# Designing a minibinder against a plant glutaredoxin domain

A methionine, projecting from a helix right beside a cysteine, marks this site on a glutaredoxin domain-containing protein from flowering plants (Magnoliopsida). An 85-residue helical minibinder lies across it. All structures and binding outcomes described here are computed rather than measured.

Target sequence: MDRVMKMASERGVVIFTLNSCCMCHTVTRLFTDLGVNALVHELDHDPKGKEMEKALLKLLGKGPPVPAVFIGGKLVGGTNKVMSLHLGGELVPMIRNAGALWL

Starting binder: SRRRKKFILQIVYVLLVPFIRRVAKQMSPRAFMKMKEDFVAALRHSGLHHAANRLEQLLKENRGKSPEELAEIFIKTFKEAIEEQ

In silico complex, binder last:
């Protein structure tokens, strides 16, 4: 849990992923297309990745542990939440308010 | 709502297609199938049941296909499922 929260605070947008996860690549691509330099953390390359997956599952409450998106050090959610915010016009302002949009 | 779910799927589709085509050339058949099964599960968890059901059936019917063949069938079926939504 503390490793997840520590890493989630390292940048304005942090995305926890697994390399085999299609939705993770979709979400990561969305942030790239928006001009965001997100910190993408691949759990399969972390010695503590399995512990972090358990922590992310607890934080998300249900569903898969990845993708898990943090903006401004606060959990936003997974794929459905991120895409919903984007469609509602709320995602870009949230990123900007966290100082993560270079414009 | 159904319109919101359709728009989410359209975005996912556009962003996913280049990735699927790229990894189909690189992954073993077993790993590629597992990735698709995990994607179906993620769709179902997100409440996108029609797309999940269509793609799940596709994977069952095409178990012997190469990743490249499965990728193109998957992409086509996903687009059809979105249009049916």
């Amino acid at each position: 849990m503390d490793r997840v929260m520590k890493m989630a605070s390292e940048r304005g947008v942090v995305i926890f992923t697994l390399n085999s996860c299609c939705m993770c690549h979709t979400v990561t691509r969305l942030f790239t297309d928006l001009g965001v330099n997100a910190l993408v953390h691949e759990l399969d390359h972390d010695p503590k990745g399995k512990e972090m997956e358990k922590a992310l599952l607890k934080l998300l409450g249900k569903g898969p542990p990845v993708p898990a998106v943090f903006i401004g050090g606060k959990l936003v959610g997974g794929t459905n939440k991120v895409m919903s915010l984007h469609l509602g016009g709320e995602l870009v302002p949230m990123i900007r308010n966290a100082g993560a949009l270079w414009l | 709502s159904r319109r919101r779910k359709k728009f989410i799927l359209q975005i996912v589709y556009v962003l996913l297609v280049p990735f699927i085509r790229r990894v189909a050339k690189q992954m073993s058949p077993r790993a590629f199938m597992k990735m698709k099964e995990d994607f179906v599960a993620a769709l179902r968890h997100s409440g996108l049941h029609h797309a999940a059901n269509r793609l799940e059936q596709l994977l069952k019917e095409n178990r012997g296909k190469s990743p490249e063949e499965l990728a193109e069938i998957f992409i086509k079926t996903f687009k059809e499922a979105i249009e049916e939504q």

That methionine is target M23, and binder helix 2 meets it with F39, A42 and L43. Binder helix 1 spans the target helices that carry C22 to L30 and M83 to L87. Each variant is made from, and compared with, the baseline, meaning the best design so far.

## The target's helices and the neighboring loop

Problem: If I introduce I8->L and L15->P into binder helix 1, does predicted binding go down?

Solution: No, it holds about steady, and the baseline stays. Position 8 loses target M83, and position 15 trades target T26, R29 and L30 for L34. Proline tends to disrupt helices, and the binder sits differently here, so the tie says little about what the original pose tolerates.

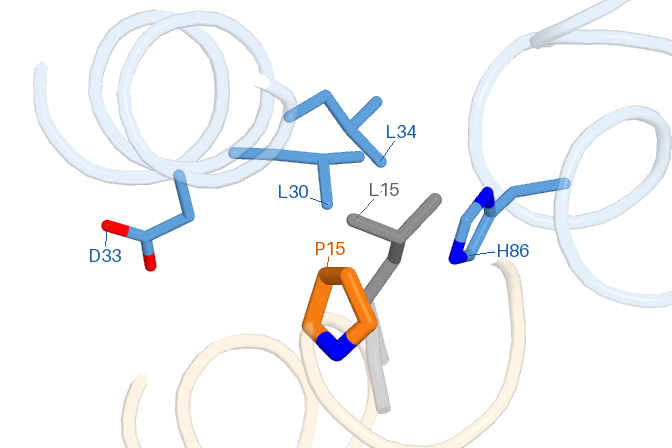
L15->P near target L30, D33, L34 and H86, with the old binder laid onto the new pose, the old side chain gray, the new one orange and target residues blue. In every panel, a dashed line is a polar contact in that particular model; the text follows the consensus of the predictions, so the two can differ.

Problem: Categorise H45->F in helix 2: is it predicted to enhance affinity, reduce it or be neutral?

Solution: It reduces predicted affinity and is dropped. Binder H45 rests on the target loop at K62, G63 and P64, while the phenylalanine variant cannot be placed reliably, leaving no contacts to explain the loss.

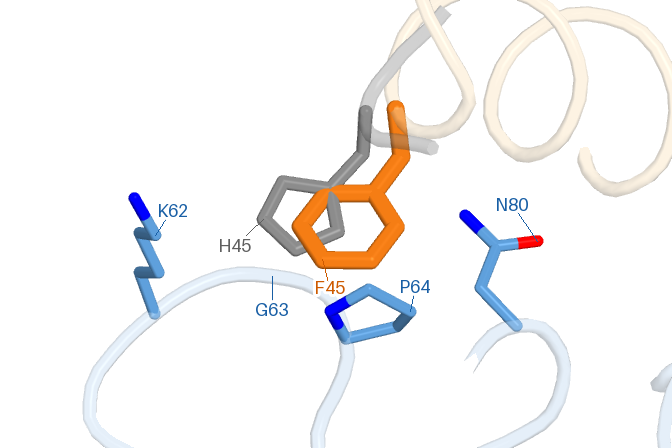
H45->F beside target K62, G63, P64 and N80.

Problem: Is modelled binding gained or reduced with S46->M in helix 2?

Solution: Gained, by a large margin, and M46 enters the baseline. Serine only grazes target N80, whereas methionine lies against both T79 and N80. Its long, flexible side chain probably fills space that serine leaves empty.

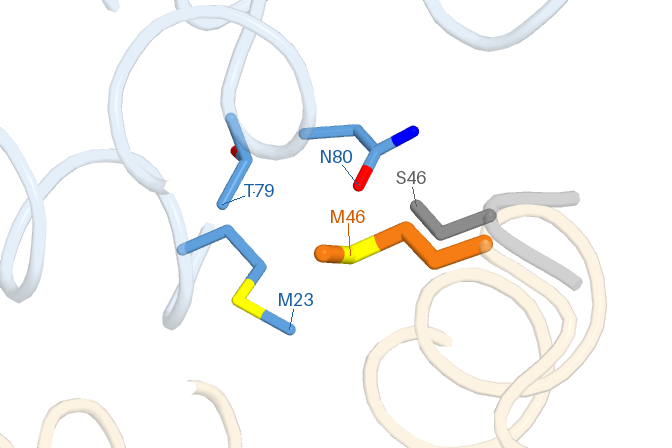
S46->M with target M23, T79 and N80.

Problem: Would L16->H with M46->Q be expected to mature affinity?

Solution: No, predicted affinity erodes severely, and neither is kept. Binder L16 covers target C22 and M46 covers target T79 and N80, but the variant has no dependable pose. Making both contacts more polar may be the cause, though the two effects cannot be separated here.

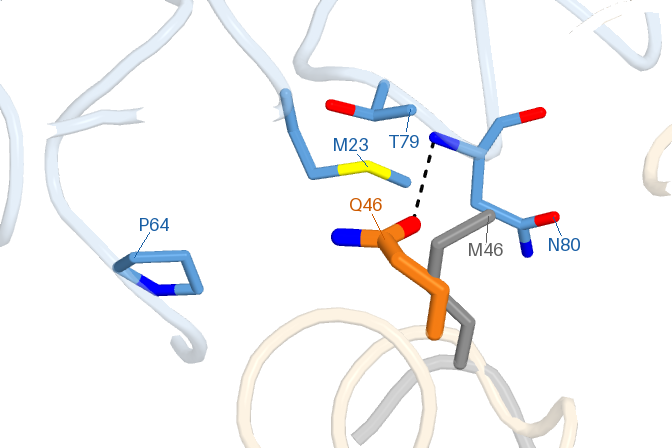
M46->Q with target M23, P64, T79 and N80.

Problem: If I put R4->N, F7->Y and L15->N into helix 1, does computed binding fall?

Solution: Yes, it drops sharply, so the baseline stands. Position 4 exchanges its hydrogen bonds to target S84 for contact with L87, which position 7 touches before and after. Binder N15 keeps target T26 and R29 and adds a backbone hydrogen bond to H25, but loses L30. Either the lost hydrogen bonds or the lost nonpolar packing could be responsible.

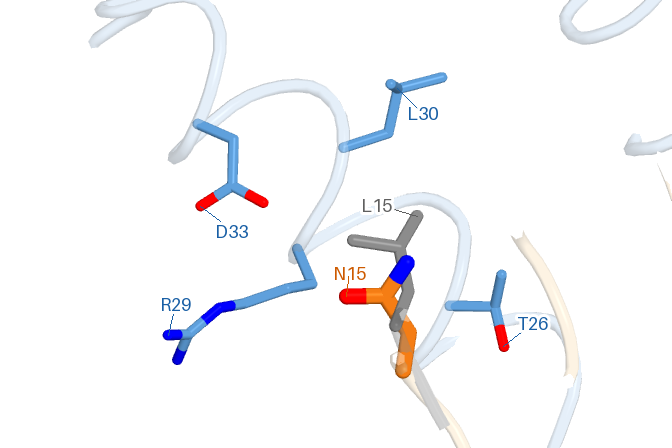
L15->N among target T26, R29, L30 and D33.

## Around the target's methionine and out to the edges

Problem: How would you categorise the predicted effect on affinity of V12->I, A41->G and H45->F together?

Solution: Strongly affinity-reducing, and the set is discarded. Position 12 shifts from target M23 and T26 to M23, T79 and M83, while position 45 loses target K62. Binder F39 and L43 come away from target M23, despite new contacts elsewhere. Position 41 has no lasting target contact in either form, but glycine there may loosen helix 2.

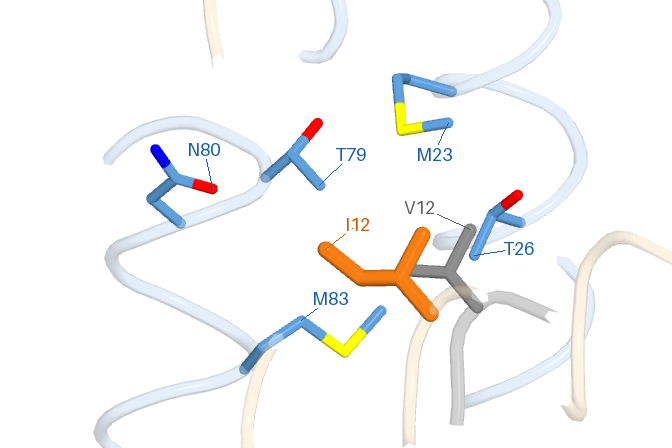
V12->I with target M23, T26, T79, N80 and M83.

Problem: Is predicted binding gained or reduced with V14->K in helix 1 and I82->M in helix 4?

Solution: Reduced, so both are left behind. Neither position holds onto the target before or after, and binder R4 even gains a hydrogen bond to target N80. The contacts do not explain this result.

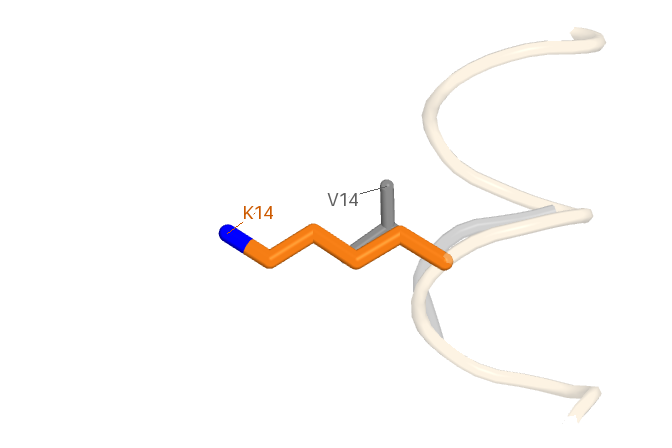
V14->K, with no target residue near enough to draw.

Problem: Would A42->D in helix 2 count as affinity-maturing in the prediction?

Solution: Yes, it matures predicted affinity, and D42 joins the baseline. Alanine and aspartate both sit against target M23, and no new hydrogen bond or salt bridge appears. The position may be exposed enough to suit a short charged side chain, but the contacts leave the gain unexplained.

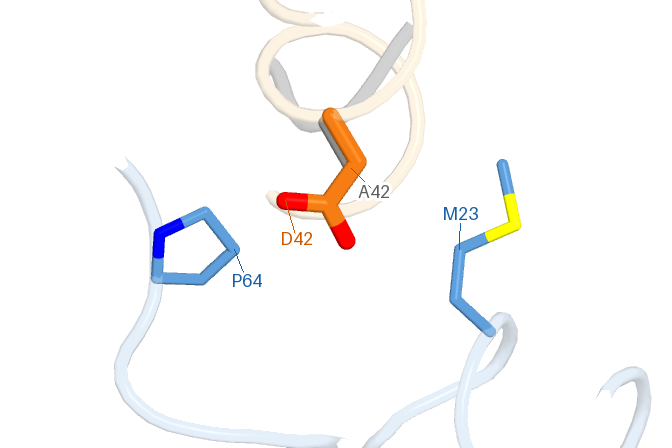
A42->D next to target M23 and P64.

Problem: If I introduce M46->Y, does modelled binding go down?

Solution: Yes, steeply, and methionine stays. Tyrosine retains target T79 and N80 and also reaches M23 and P64, but binder L43 loses its hold on M23. The rigid ring probably crowds a space that methionine can bend to fit. Touching more residues need not mean fitting better.

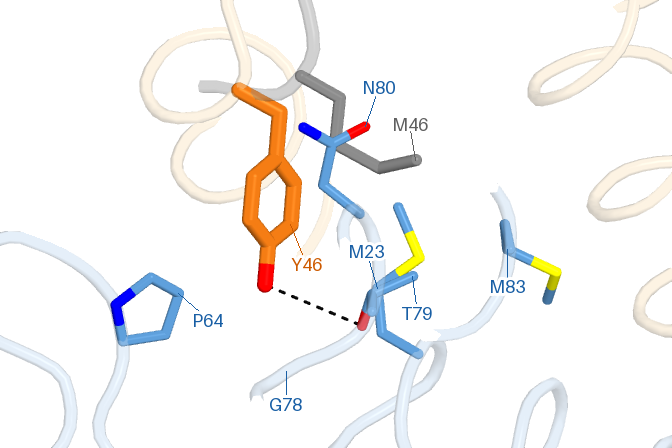
M46->Y among target M23, P64, T79 and N80.

Problem: Categorise V12->I with H45->F on the present baseline: enhancing, reducing or neutral for predicted affinity?

Solution: Enhancing, and both are carried forward. Binder I12 keeps valine's partners, target M23 and T26, perhaps filling the space more snugly, and F45 keeps histidine's partners, target K62, G63 and P64. The earlier variant with this pair also had G41 and lacked D42, so the surrounding sequence appears to matter.

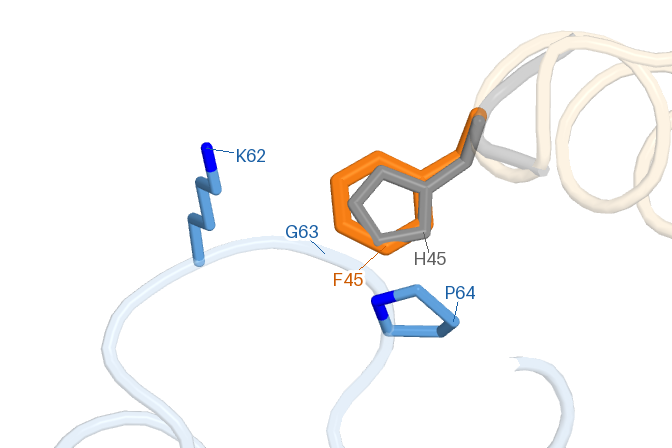
H45->F against target K62, G63 and P64.

Problem: Is computed binding gained or reduced with V23->K in binder helix 1?

Solution: Neither; it is about unchanged, and valine remains. Valine makes no consistent target contact, and lysine merely brushes target N19, while binder R4 picks up target L87. This position seems peripheral.

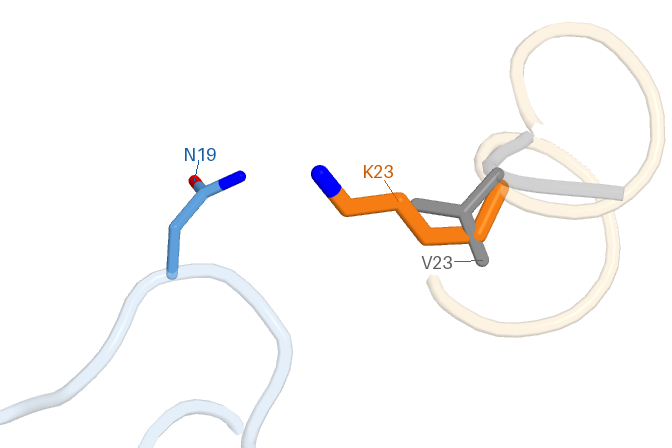
Binder V23->K near target N19.

## The threonine–asparagine patch, the cysteine and the loop

Problem: Would M46->S be considered affinity-maturing in the model?

Solution: No, it erodes predicted affinity and is not adopted. Packing against target T79 and N80 dwindles to a faint touch on N80. Binder I11 gains target L87 and binder R4 moves its hydrogen bond to the backbone of target S84, but these apparently cannot replace methionine's reach.

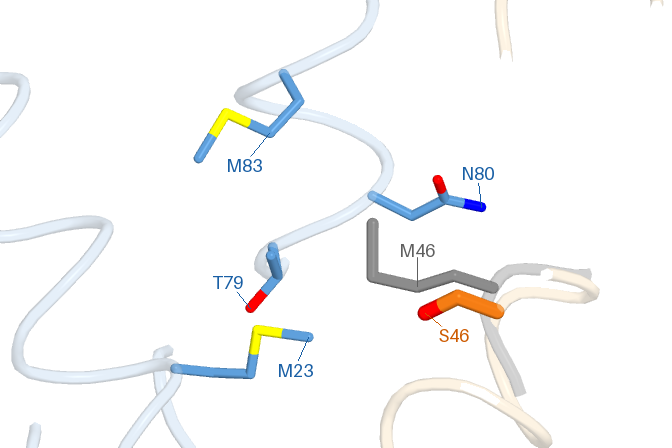
M46->S with target M23, T79, N80 and M83.

Problem: If I introduce M46->Q alone, does predicted binding go down?

Solution: Yes, it drops, and the baseline keeps M46. Glutamine is about as long as methionine, yet only skims target T79 and N80. Length therefore seems insufficient, possibly because a polar amide is harder to bury than a thioether.

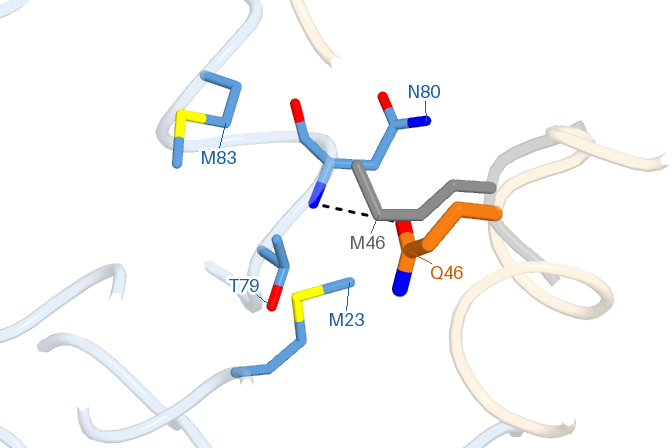
M46->Q with target M23, T79, N80 and M83.

Problem: Categorise L16->R in helix 1 by its expected effect on affinity.

Solution: Strongly affinity-reducing in the prediction, so it is set aside. Leucine lies on target C22, and with arginine no convincing bound arrangement emerges. A long, charged side chain is probably hard to accommodate by this cysteine, which binder F19, M35 and F39 also surround.

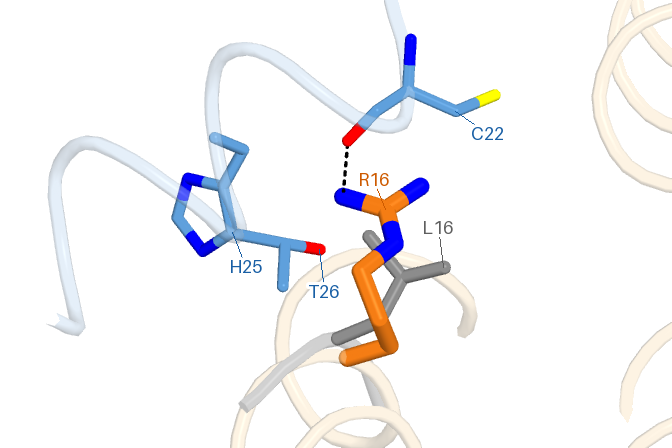
L16->R near target C22, H25 and T26.

Problem: Is modelled binding gained or reduced with F45->H?

Solution: Neither; it is much the same, and F45 stays. Histidine keeps target G63 and P64 but loses K62, while binder R4 gains contact with target S84. Since either ring serves here, the earlier gain from V12->I with H45->F probably owes more to I12.

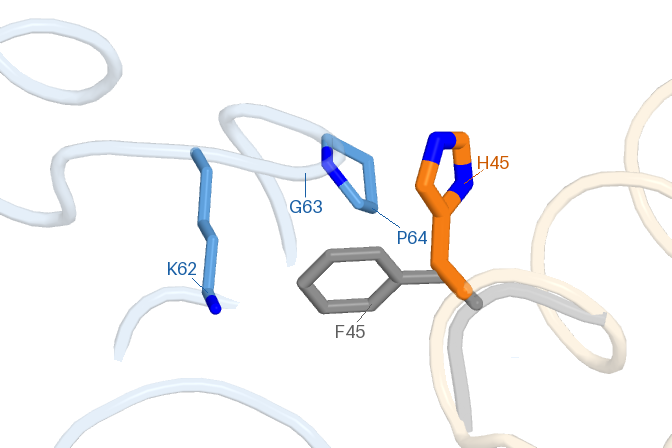
F45->H against target K62, G63 and P64.

## Across the two binding helices

Problem: Would L16->V be predicted to mature affinity?

Solution: No, computed affinity stays flat, and the baseline is unchanged. Where leucine presses on target C22, valine scarcely reaches C22 and T26, and binder D42 loses contact with target M23. Close packing at position 16 appears dispensable, which suggests that arginine's penalty comes from its bulk or charge.

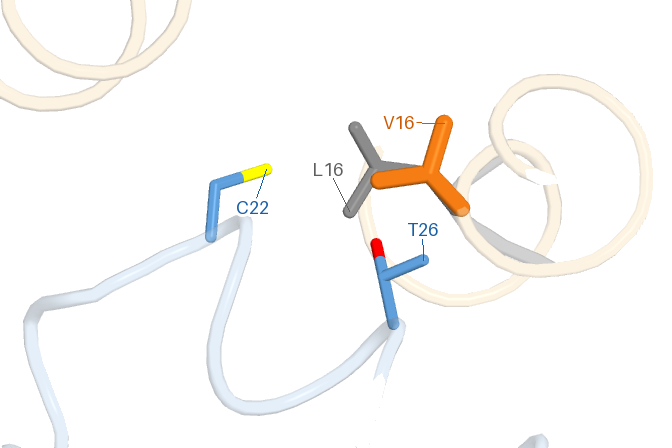
L16->V beside target C22 and T26.

Problem: If I combine I12->H, L15->N and M46->Q, does predicted binding go down?

Solution: Yes, it drops a long way, and none is retained. Binder H12 keeps target M23 and T26 and adds a hydrogen bond to T26. However, position 15 loses target L30, position 46 loses target N80, and binder I8 leaves target M83. The new bond seemingly cannot repay the lost nonpolar packing. M46->Q is unfavorable alone, but the shares of the other two are unknown.

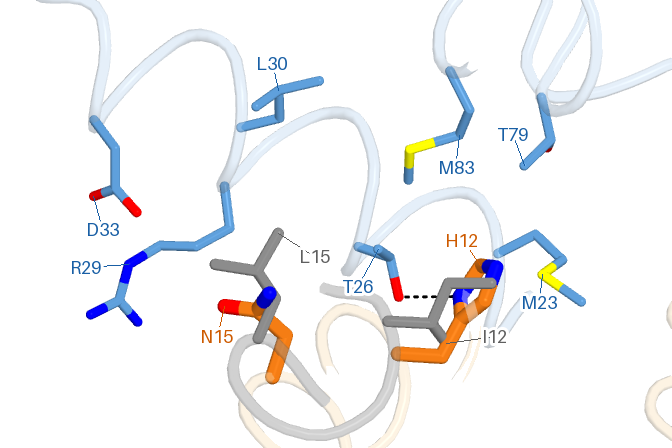
L15->N and I12->H with target M23, T26, R29 and L30.

Problem: Categorise F7->Q, V14->R and L16->V together: enhancing, reducing or neutral for computed affinity?

Solution: Enhancing, and all three enter the baseline. Binder R14 forms a salt bridge with target D33, where valine had no stable contact. Position 7 stays on target L87, now joined by binder I11. Position 16 eases off target C22 to a light touch on C22 and T26, and binder R4 loses its hydrogen bond to target S84.

L16->V alone is neutral, so the salt bridge is a plausible source of the gain, though no variant separates it from F7->Q. Positive charge may not suffice, since the earlier K14 forms no such bridge.

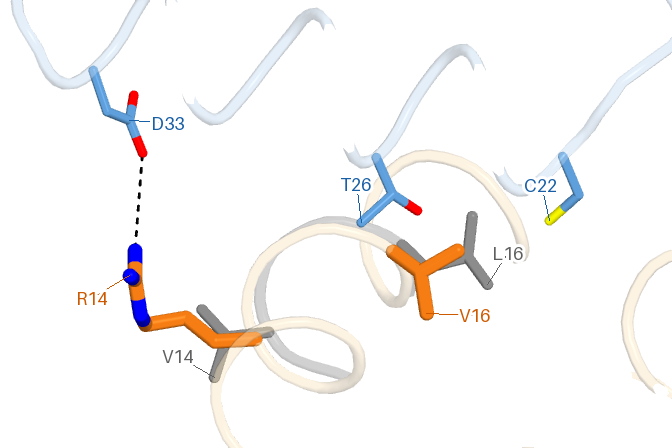
L16->V and V14->R with target C22, T26 and D33.

Problem: Is predicted binding gained or reduced with D42->I?

Solution: Greatly reduced, so D42 remains. Aspartate rests against target M23, while the isoleucine variant has no trustworthy placement. Since alanine also fits here, the trouble is more likely isoleucine's branched bulk than the loss of charge alone.

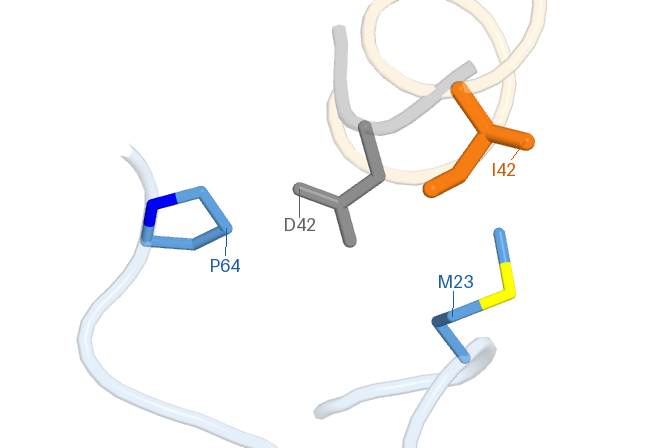
D42->I near target M23 and P64, with the variant laid onto the earlier design's pose.

## The whole interface

The best design overall carries F7->Q, V12->I, V14->R, L16->V, A42->D, H45->F and S46->M. It is predicted to bind far better than the starting binder, and its interface is modelled with confidence.

Final binder: SRRRKKQILQIIYRLVVPFIRRVAKQMSPRAFMKMKEDFVADLRFMGLHHAANRLEQLLKENRGKSPEELAEIFIKTFKEAIEEQ

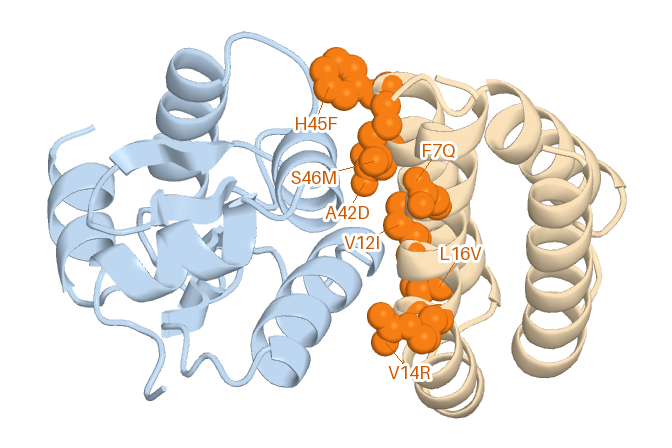
The final complex, with the target pale blue, the binder pale orange and side chains that differ from the start as orange spheres.

The predictions favor a largely nonpolar cover over target C22, M23, T26 and L30, supplied by binder I12, L15, F19, M35, F39 and L43, with binder I8 and I11 extending it over target M83 and L87. The clearest preference is at binder position 46, where flexible methionine suits target T79 and N80 better than serine, glutamine or tyrosine does.

Around that core, they favor a short side chain at binder position 42, with aspartate the best tried, and leucine or valine at 16. Histidine or phenylalanine serves at 45 once I12, D42 and M46 are present, and arginine at 14, facing target D33, probably helps. They argue against isoleucine at 42 and arginine at 16 and, on the weaker evidence of combined mutations, against glycine at 41 and polar side chains at 12, 15 and 16.